The binder covers a surface of a Rieske domain-containing protein from Pseudomonadota where largely hydrophobic strands run beside a loop rich in proline and acidic residues. It is an antibody Fv, with heavy (HC) and light (LC) chains each numbered sequentially rather than by an antibody scheme. All structures and mutation effects here come from computational prediction, not measurement.

Target: MSFERGIVLAQLDALQDPGALVVVPHPDEPFASILLTRKGDRIAAFRNKCPHAGYPLQRSDGRVMVQEGRYIVCAAHGASFGIEDGRCAGGPCNNGDALERIAIVVRDGVVRVA

Starting design: VH: QVQLQESGPGLVKPSETLSLTCTVSGGSISSSKSYWGWIRQPPGKGLEWIGSIDYSGSANYNPSLKSRVTISVDTSKNQFSLKMNSMTAADTAVYYCAREVKVIGIFGNRPPERYVAYWGQGTLVTVSS VL: QSALTQPPSVSGAPGQRVAISCTGSSANIGAGNLVHWYQQLPRTAPKLLIIGDGLLISGVPDRFSGSQSGTSASLVITGLQPEDEADYFCQSWDDSLNIIVFGTGTKVTVL

Structure prediction before any mutation:
Amino acid sequence: MSFERGIVLAQLDALQDPGALVVVPHPDEPFASILLTRKGDRIAAFRNKCPHAGYPLQRSDGRVMVQEGRYIVCAAHGASFGIEDGRCAGGPCNNGDALERIAIVVRDGVVRVA
Amino acid sequence: QVQLQESGPGLVKPSETLSLTCTVSGGSISSSKSYWGWIRQPPGKGLEWIGSIDYSGSANYNPSLKSRVTISVDTSKNQFSLKMNSMTAADTAVYYCAREVKVIGIFGNRPPERYVAYWGQGTLVTVSS
Amino acid sequence: QSALTQPPSVSGAPGQRVAISCTGSSANIGAGNLVHWYQQLPRTAPKLLIIGDGLLISGVPDRFSGSQSGTSASLVITGLQPEDEADYFCQSWDDSLNIIVFGTGTKVTVL
């Protein structure tokens, strides 16, 4: 599912730093969600789908595990990905696996789909 | 993005029938993942689910209202509608049309439960002589 | 039975934490059915805030969180802001009536 350009994903100041957050851009498509990451001024967005088995990355309480301020850890099987680039960093993911990047813009303190 | 807009009279006389229409835009009413619902809110009070219908015409109603409510769908106009008979002052409320979505678990099927993904703006219906 | 029970109101100063309870029965929340949350700003339609188990709609700040256990659920707002002043409704499915049930609603006031 493609995401409509201009959808507000988050207010920048509302994102934890470092941190990660899963949001649902289309309320009627709960499994078409976006993983947002923040480390300092570096904001990234990825399709919330682990390349190992296709599961969403968040825990059952909706929260995303961030280790050492550097890695996003998939709740299903423990695959880890760089917080900035989404590239496989360990666990059951393969070399070259990465989260699928979603284009965003950050303007006037608002993160939007580009 | 799906948008919903209610239309119909704002004033209904006691004992008469309310008829409201919801026009769906930015998406098809024929989606098999969606249910099309009506919810009302008396001024200053809480929300009451009236009922919903899927694209095939299968409807489900609040038992407290079932005897006087009919919900129908017109796929050619991308609309669904509410008729409520025998209106009284107690039926004065803001009426919302809604898109409901079936809950799907991460690993499988869930019971046939739903949530309201999108709401219309609402239309006030006053029952008065 | 036909509604989930919420406190009528809760209040807090800016920056504080507030929690909104939502109490159901064995036919709805206690059956394992998910609890969804809606925000209604003054004179507007409700909007979906959280899909069950804390899954946020985009644009909702992560200071909102939802949880449930047994026959009850809770919406927590940390770092309370003036724009959070609204009515909040929980919602679940009732297996015995086969319907959507809403909570009675809670007005959040920011002091």

At the start, LC Leu56, Ser58 and Gly59 form backbone hydrogen bonds with target Val24 or Leu9. HC CDR3 surrounds target Pro27 and Asp28, and HC Lys33 forms a salt bridge with target Glu29.

## Design 1: HC 99 and 106

HC Arg99Gln + Ile106Met is computed to be favorable relative to the start and becomes the current lead. HC Gln99 still rests against target Asp28, but a neutral hydrogen bond replaces the salt bridge, and HC Tyr118 loses its hydrogen bond to that aspartate. HC residue 106 trades target Phe31 for Pro56, plausibly because methionine reaches farther. Either mutation could account for the gain.

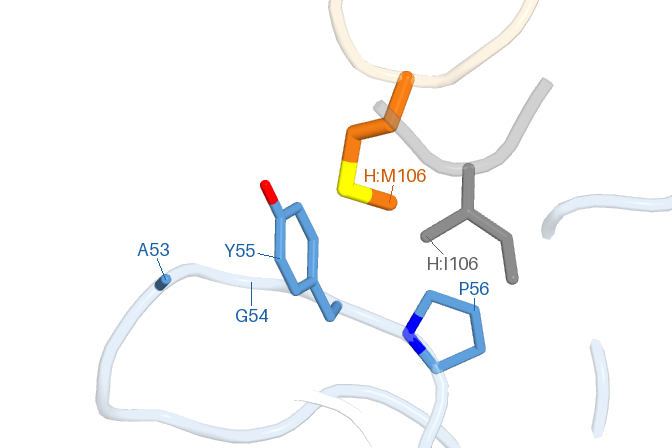
HC Ile106Met near target Gly54, Tyr55 and Pro56, with the old binder laid onto the new pose; the old side chain is gray, the new one orange and the target blue. Each close-up shows one of several predicted models, with close polar atoms joined by dashes; a bond that most other predictions lack is treated as absent in the text.

## Design 2: HC 103, LC 56 and 57

HC Val103Ile + LC Leu56Phe + Ile57Val is computed to be strongly unfavorable against the current lead. HC Val103 lies against target Pro30 and Phe31, whereas isoleucine only grazes Phe31. LC Phe56 preserves the backbone bond to target Val24, but the shorter LC Val57 loses Val24 and retains only Pro27. LC Ser58 also loses its bond to target Val8. Looser packing in both regions may explain the result.

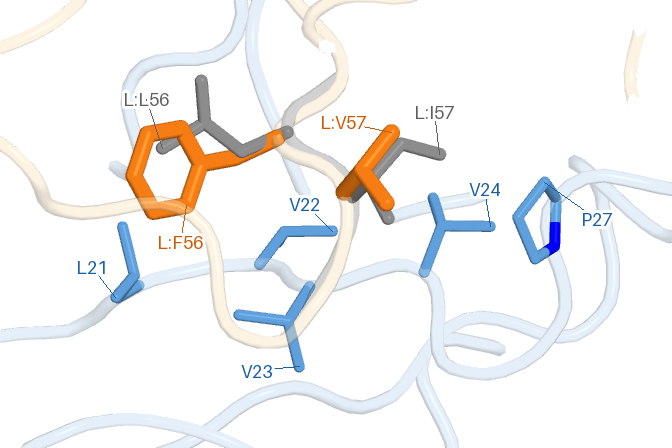
LC Leu56Phe + Ile57Val beside target Leu21 through Val24 and Pro27.

## Design 3: LC 57 and 58

The pair LC Ile57Phe + Ser58Phe is computed to be highly unfavorable, and no reliable pose emerges. In the current lead, LC Ile57 contacts target Val24 and Pro27, while LC Ser58 nestles among target Leu9, Val23 and Pro25 and hydrogen-bonds to the Val8 backbone. Phenylalanine lacks serine's hydroxyl, and two rings probably crowd this close approach.

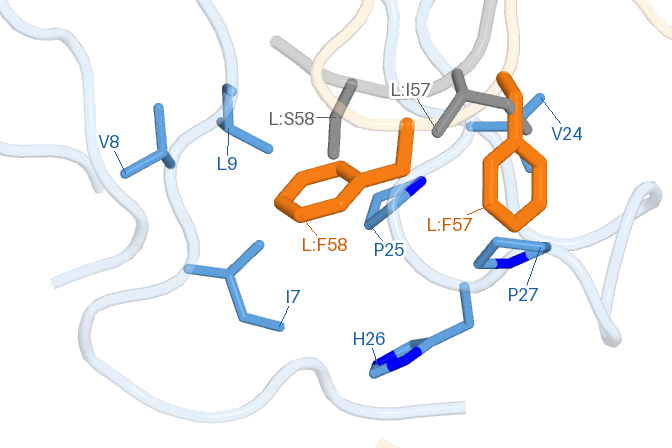
LC Ile57Phe + Ser58Phe laid onto the earlier pose, near target Val8, Leu9, Val24 and Pro27.

## Design 4: HC 104

On its own, HC Ile104Lys is computed to be favorable, and it joins the current lead. Both side chains make only marginal contact with target Phe31, so the contacts do not explain the gain. Lysine may better suit an exposed position, or complement the acidic target loop from a distance.

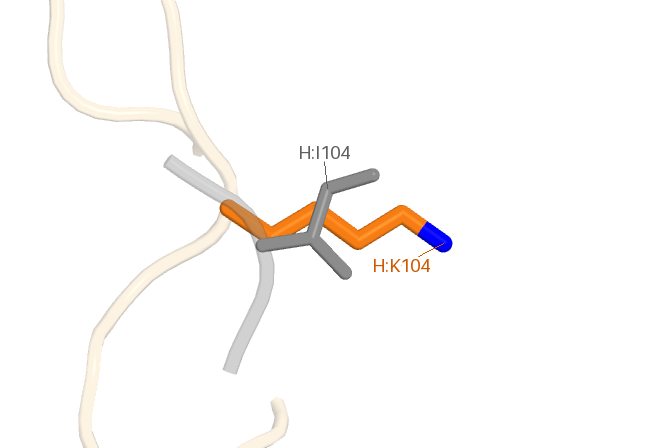
HC Ile104Lys, with no target residue close enough to be drawn.

## Design 5: HC 115 and 118

HC Tyr115Phe + Tyr118Thr is computed to be strongly unfavorable, leaving the binder's placement uncertain. Phenylalanine lacks the hydroxyl with which HC Tyr115 bonds to the backbone of target Pro27. Threonine lacks the ring that HC Tyr118 sets against target Pro27 and Asp28. The cost could come from either loss or both.

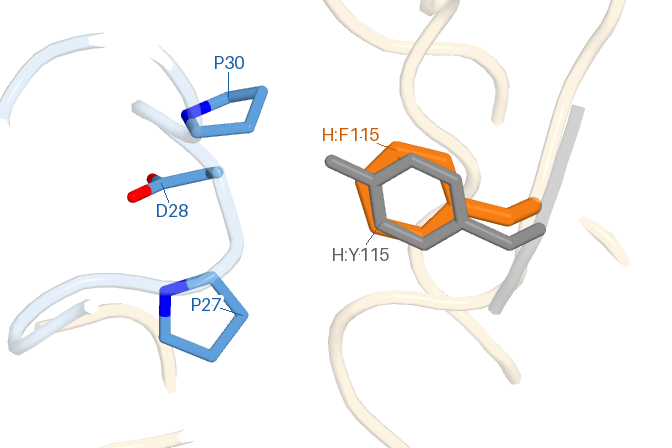
HC Tyr115Phe near target Pro27, Asp28 and Pro30.

## Design 6: HC 101 and 106

Introducing HC Val101Lys + Met106Ile is computed to be very unfavorable. HC residue 101 still touches target Asp28, but HC Lys33 loses its salt bridge, backbone hydrogen bond and packing there, perhaps because the two lysines compete. HC Ile106 also gives up methionine's contacts with target Phe31 and Pro56, though their importance is not isolated.

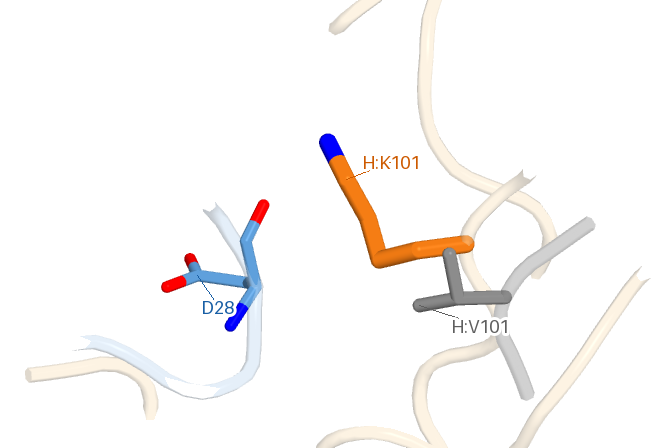
HC Val101Lys beside target Asp28.

## Design 7: HC 115

The single mutation HC Tyr115Ser is computed to be strongly unfavorable and yields no dependable pose. Serine retains a hydroxyl, but is probably too short to reach the backbone of target Pro27. This suggests that tyrosine's value depends on its ring, which both fills space and positions the hydroxyl.

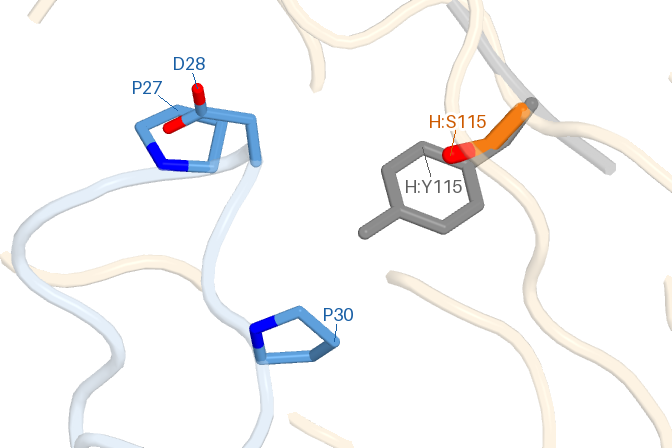
HC Tyr115Ser laid onto the earlier pose, with target Pro27, Asp28 and Pro30.

## Design 8: LC 51 and 56

LC Ile51Leu + Leu56Met is computed to be unfavorable and is not kept. LC residue 51 exchanges glancing contacts with target Pro27 and Pro30 for an equally faint one with Val24. LC Met56 keeps its backbone bond and adds target Leu21, while LC Leu55 gains target Val22 and LC Ser58 another bond to target Val24.

However, HC Lys33 loses its polar contacts with target Asp28, and LC Asp53 its backbone bond with target Gly62. Extra contact along the strand apparently fails to compensate.

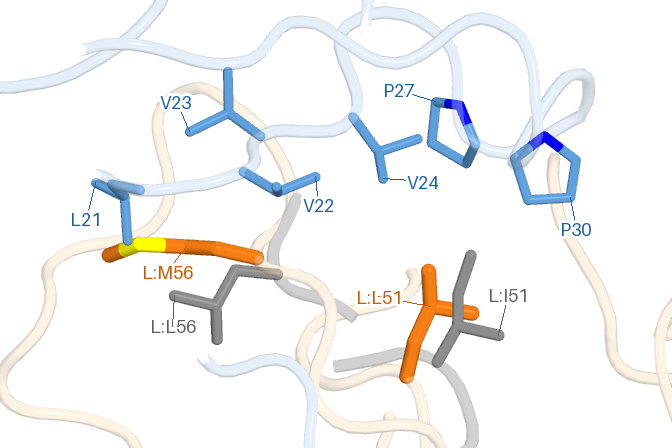
LC Ile51Leu + Leu56Met with target Leu21 through Val24, Pro27 and Pro30.

## Design 9: HC 31, 54 and 99

As a set, HC Ser31Asp + Asp54Tyr + Gln99Arg is computed to be unfavorable. HC residues 31 and 54 have no persistent target contact before or after. HC Arg99 regains its salt bridge to target Asp28 and HC Tyr118 its hydrogen bond, but HC Lys33 loses its own bridge to that residue. The arginine may simply displace an existing charge partner.

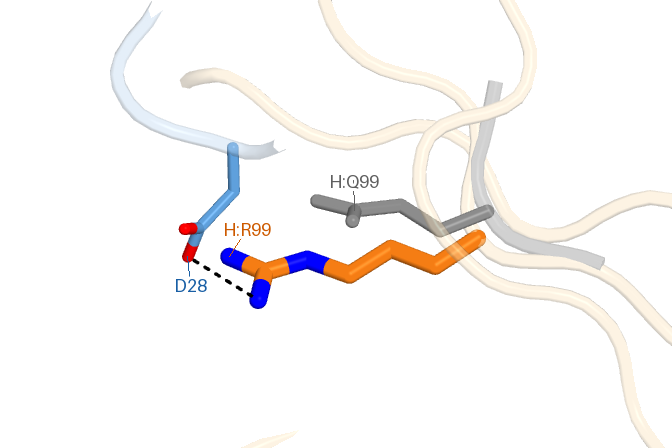
HC Gln99Arg beside target Asp28.

## Design 10: HC 106 and 109, LC 51

HC Met106Asp + Asn109Arg + LC Ile51Trp is computed to be favorable, and all three mutations enter the current lead. Where isoleucine only brushes the target loop, LC Trp51 lies against target Pro30 and Phe31, natural partners for a broad aromatic ring. LC Leu48 also gains contact with target Pro27.

Neither new HC residue touches the target steadily. The design tolerates losing the HC Met106 contacts, along with some packing by HC Lys33, HC Gln99 and LC Ser58. Tryptophan is the likeliest contributor, though this comparison cannot isolate it.

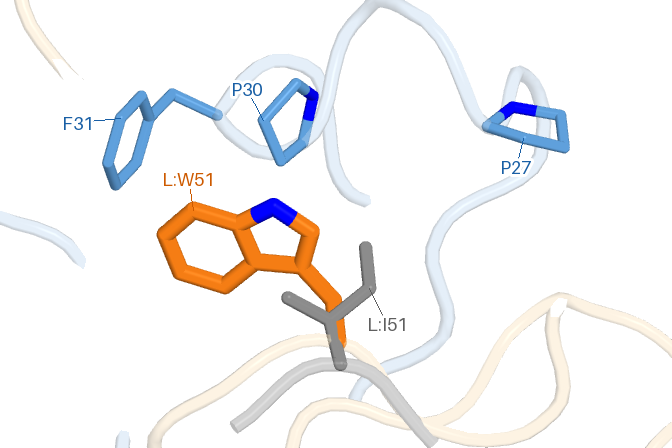
LC Ile51Trp with target Pro27, Pro30 and Phe31.

## Design 11: HC 99 and 117, LC 53

HC Gln99Arg + Ala117Leu + LC Asp53Trp is computed to be highly unfavorable, with no trustworthy model of the complex. In the current lead, HC Gln99 only skims target Asp28, as LC Asp53 does target Ser60 and Gly62. HC Ala117 sits directly against target Pro27 and Asp28, where leucine may not fit, although all three mutations add bulk.

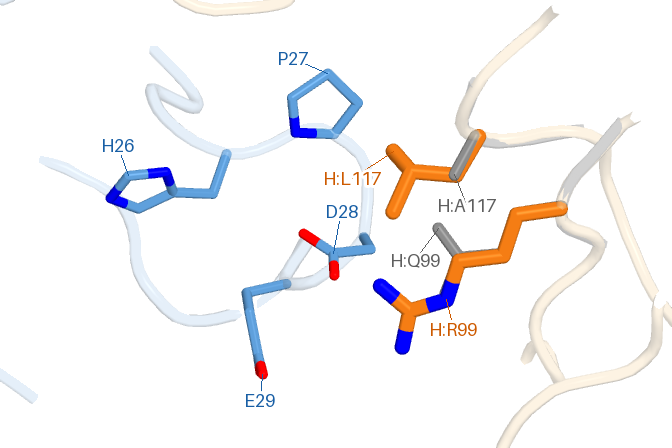
HC Gln99Arg + Ala117Leu laid onto the earlier pose, beside target His26 through Glu29.

## Design 12: HC 33, 115 and 118

The combination HC Lys33Tyr + Tyr115Met + Tyr118Leu is computed to be very unfavorable, and its pose is unresolved. It removes the positive charge that pairs with target Asp28 and Glu29, the hydroxyl that bonds to target Pro27, and both rings lying against that loop. Aliphatic replacements presumably cannot supply the same mix of flat packing and polarity.

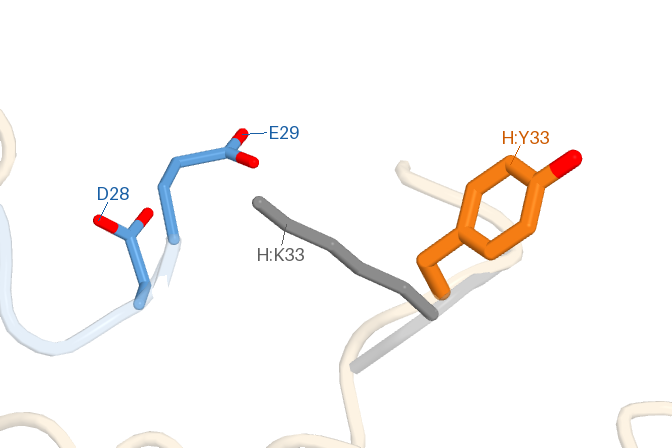
HC Lys33Tyr laid onto the earlier pose, near target Asp28 and Glu29.

## Design 13: HC 118, LC 56

HC Tyr118Leu + LC Leu56Met is computed to be strongly unfavorable, and the binder cannot be placed reliably. LC residue 56 holds target Val24 through its backbone, a bond that methionine preserves in design 8. Suspicion therefore falls more on removing the HC Tyr118 ring from target Pro27 and Asp28.

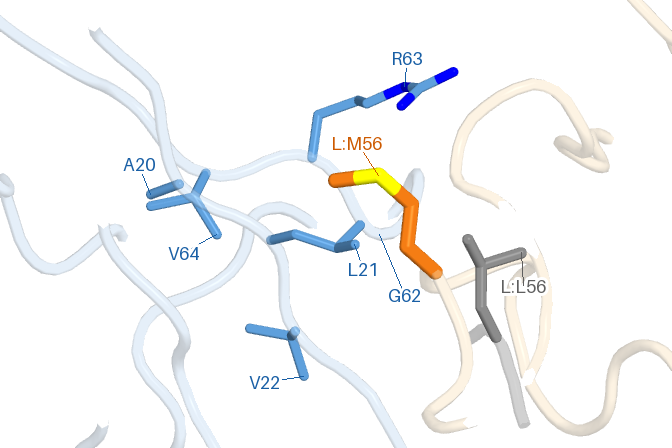
LC Leu56Met laid onto the earlier pose, near target Leu21, Val22, Gly62 and Arg63.

## Design 14: LC 51

The reversion LC Trp51Ile is computed to be unfavorable, so tryptophan stays. Isoleucine keeps target Pro30 but misses Phe31, and LC Leu48 loses target Pro27, although HC Gln99 regains target Asp28. This isolates a benefit of tryptophan, probably its ability to span both the proline and the phenylalanine.

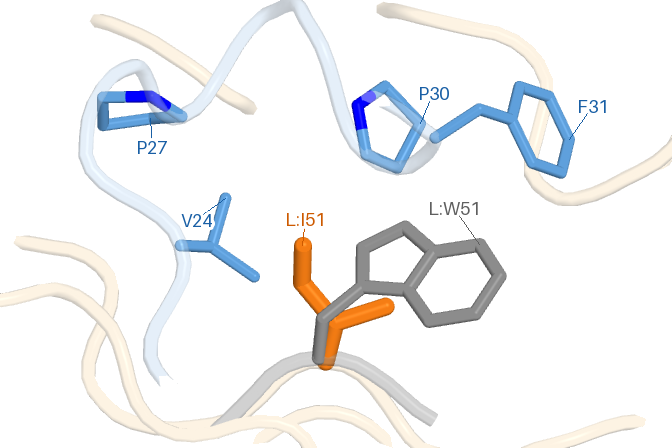
LC Trp51Ile with target Val24, Pro27, Pro30 and Phe31.

## Design 15: HC 117 and 118, LC 58

HC Ala117Arg + Tyr118Arg + LC Ser58Ile is computed to be highly unfavorable and gives no credible pose. Arginines might seem suited to an acidic loop, but here they replace residues fitted against target Pro27 and Asp28, where shape may matter more than charge. LC Ile58 also adds bulk and removes the hydroxyl that bonds to target Val8.

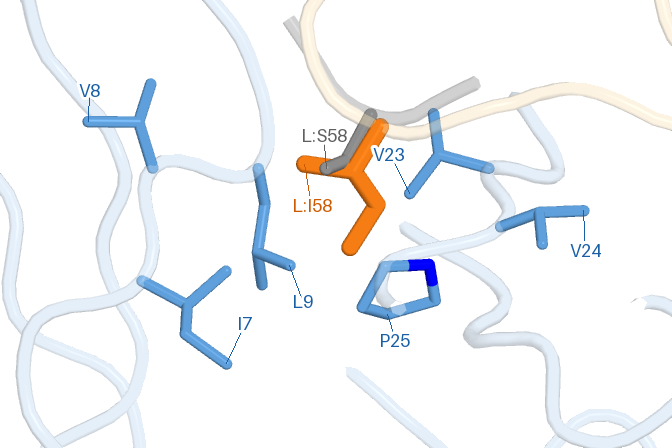
LC Ser58Ile laid onto the earlier pose, between target Ile7 through Leu9 and Val23 through Pro25.

## Design 16: LC 51, 55 and 57

LC Trp51Phe + Leu55Ile + Ile57Leu is computed to be strongly unfavorable, with no well-defined complex. In the current lead, LC Trp51 covers target Pro30 and Phe31, LC Leu55 meets target Val24 and Gln58, and LC Ile57 bridges target Val24 and Pro27. All three positions stay hydrophobic, suggesting that ring size or side-chain branching matters here.

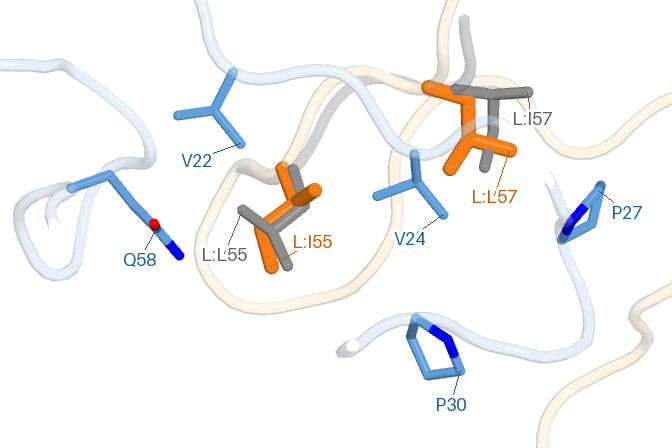
LC Leu55Ile + Ile57Leu laid onto the earlier pose, near target Val22, Val24, Pro27, Pro30 and Gln58.

## What this target wants

Design 10 is the best overall, carrying HC Arg99Gln + Ile104Lys + Ile106Asp + Asn109Arg + LC Ile51Trp. It is computed to be far more favorable than the start, and its interface is predicted with moderate confidence.

Final design: VH: QVQLQESGPGLVKPSETLSLTCTVSGGSISSSKSYWGWIRQPPGKGLEWIGSIDYSGSANYNPSLKSRVTISVDTSKNQFSLKMNSMTAADTAVYYCAQEVKVKGDFGRRPPERYVAYWGQGTLVTVSS VL: QSALTQPPSVSGAPGQRVAISCTGSSANIGAGNLVHWYQQLPRTAPKLLIWGDGLLISGVPDRFSGSQSGTSASLVITGLQPEDEADYFCQSWDDSLNIIVFGTGTKVTVL

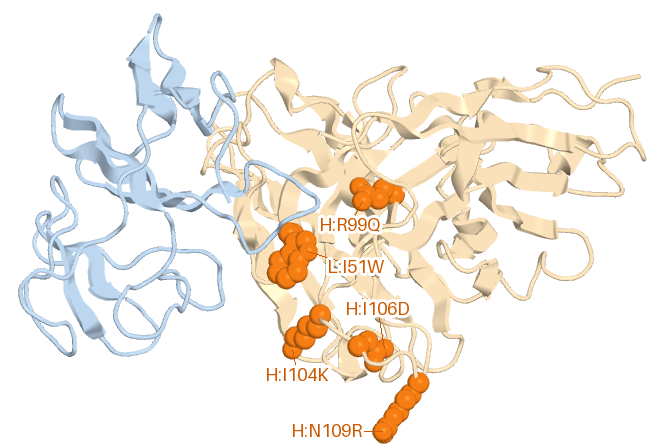
The whole final complex, with the target pale blue, the binder pale orange and side chains that differ from the start as orange spheres.

Around the target loop from Pro27 to Phe31, the predictions favor aromatic side chains. Single mutations support HC Tyr115 and the framework residue LC Trp51, while support for HC Tyr118 comes only from combinations. Combined mutations also point toward compact residues at HC 101 and 117, and toward HC Lys33 as the partner of target Asp28 and Glu29. At the periphery, lysine is preferred to isoleucine at HC 104.

Along the target strands, the predictions favor preserving the backbone bonds of LC residues 56, 58 and 59, with LC Leu55 and Ile57 against target Val24 and a small, hydroxyl-bearing residue at LC 58. They argue against adding bulk where the backbones approach, removing the HC tyrosine rings from the loop, or crowding more positive charges around target Asp28.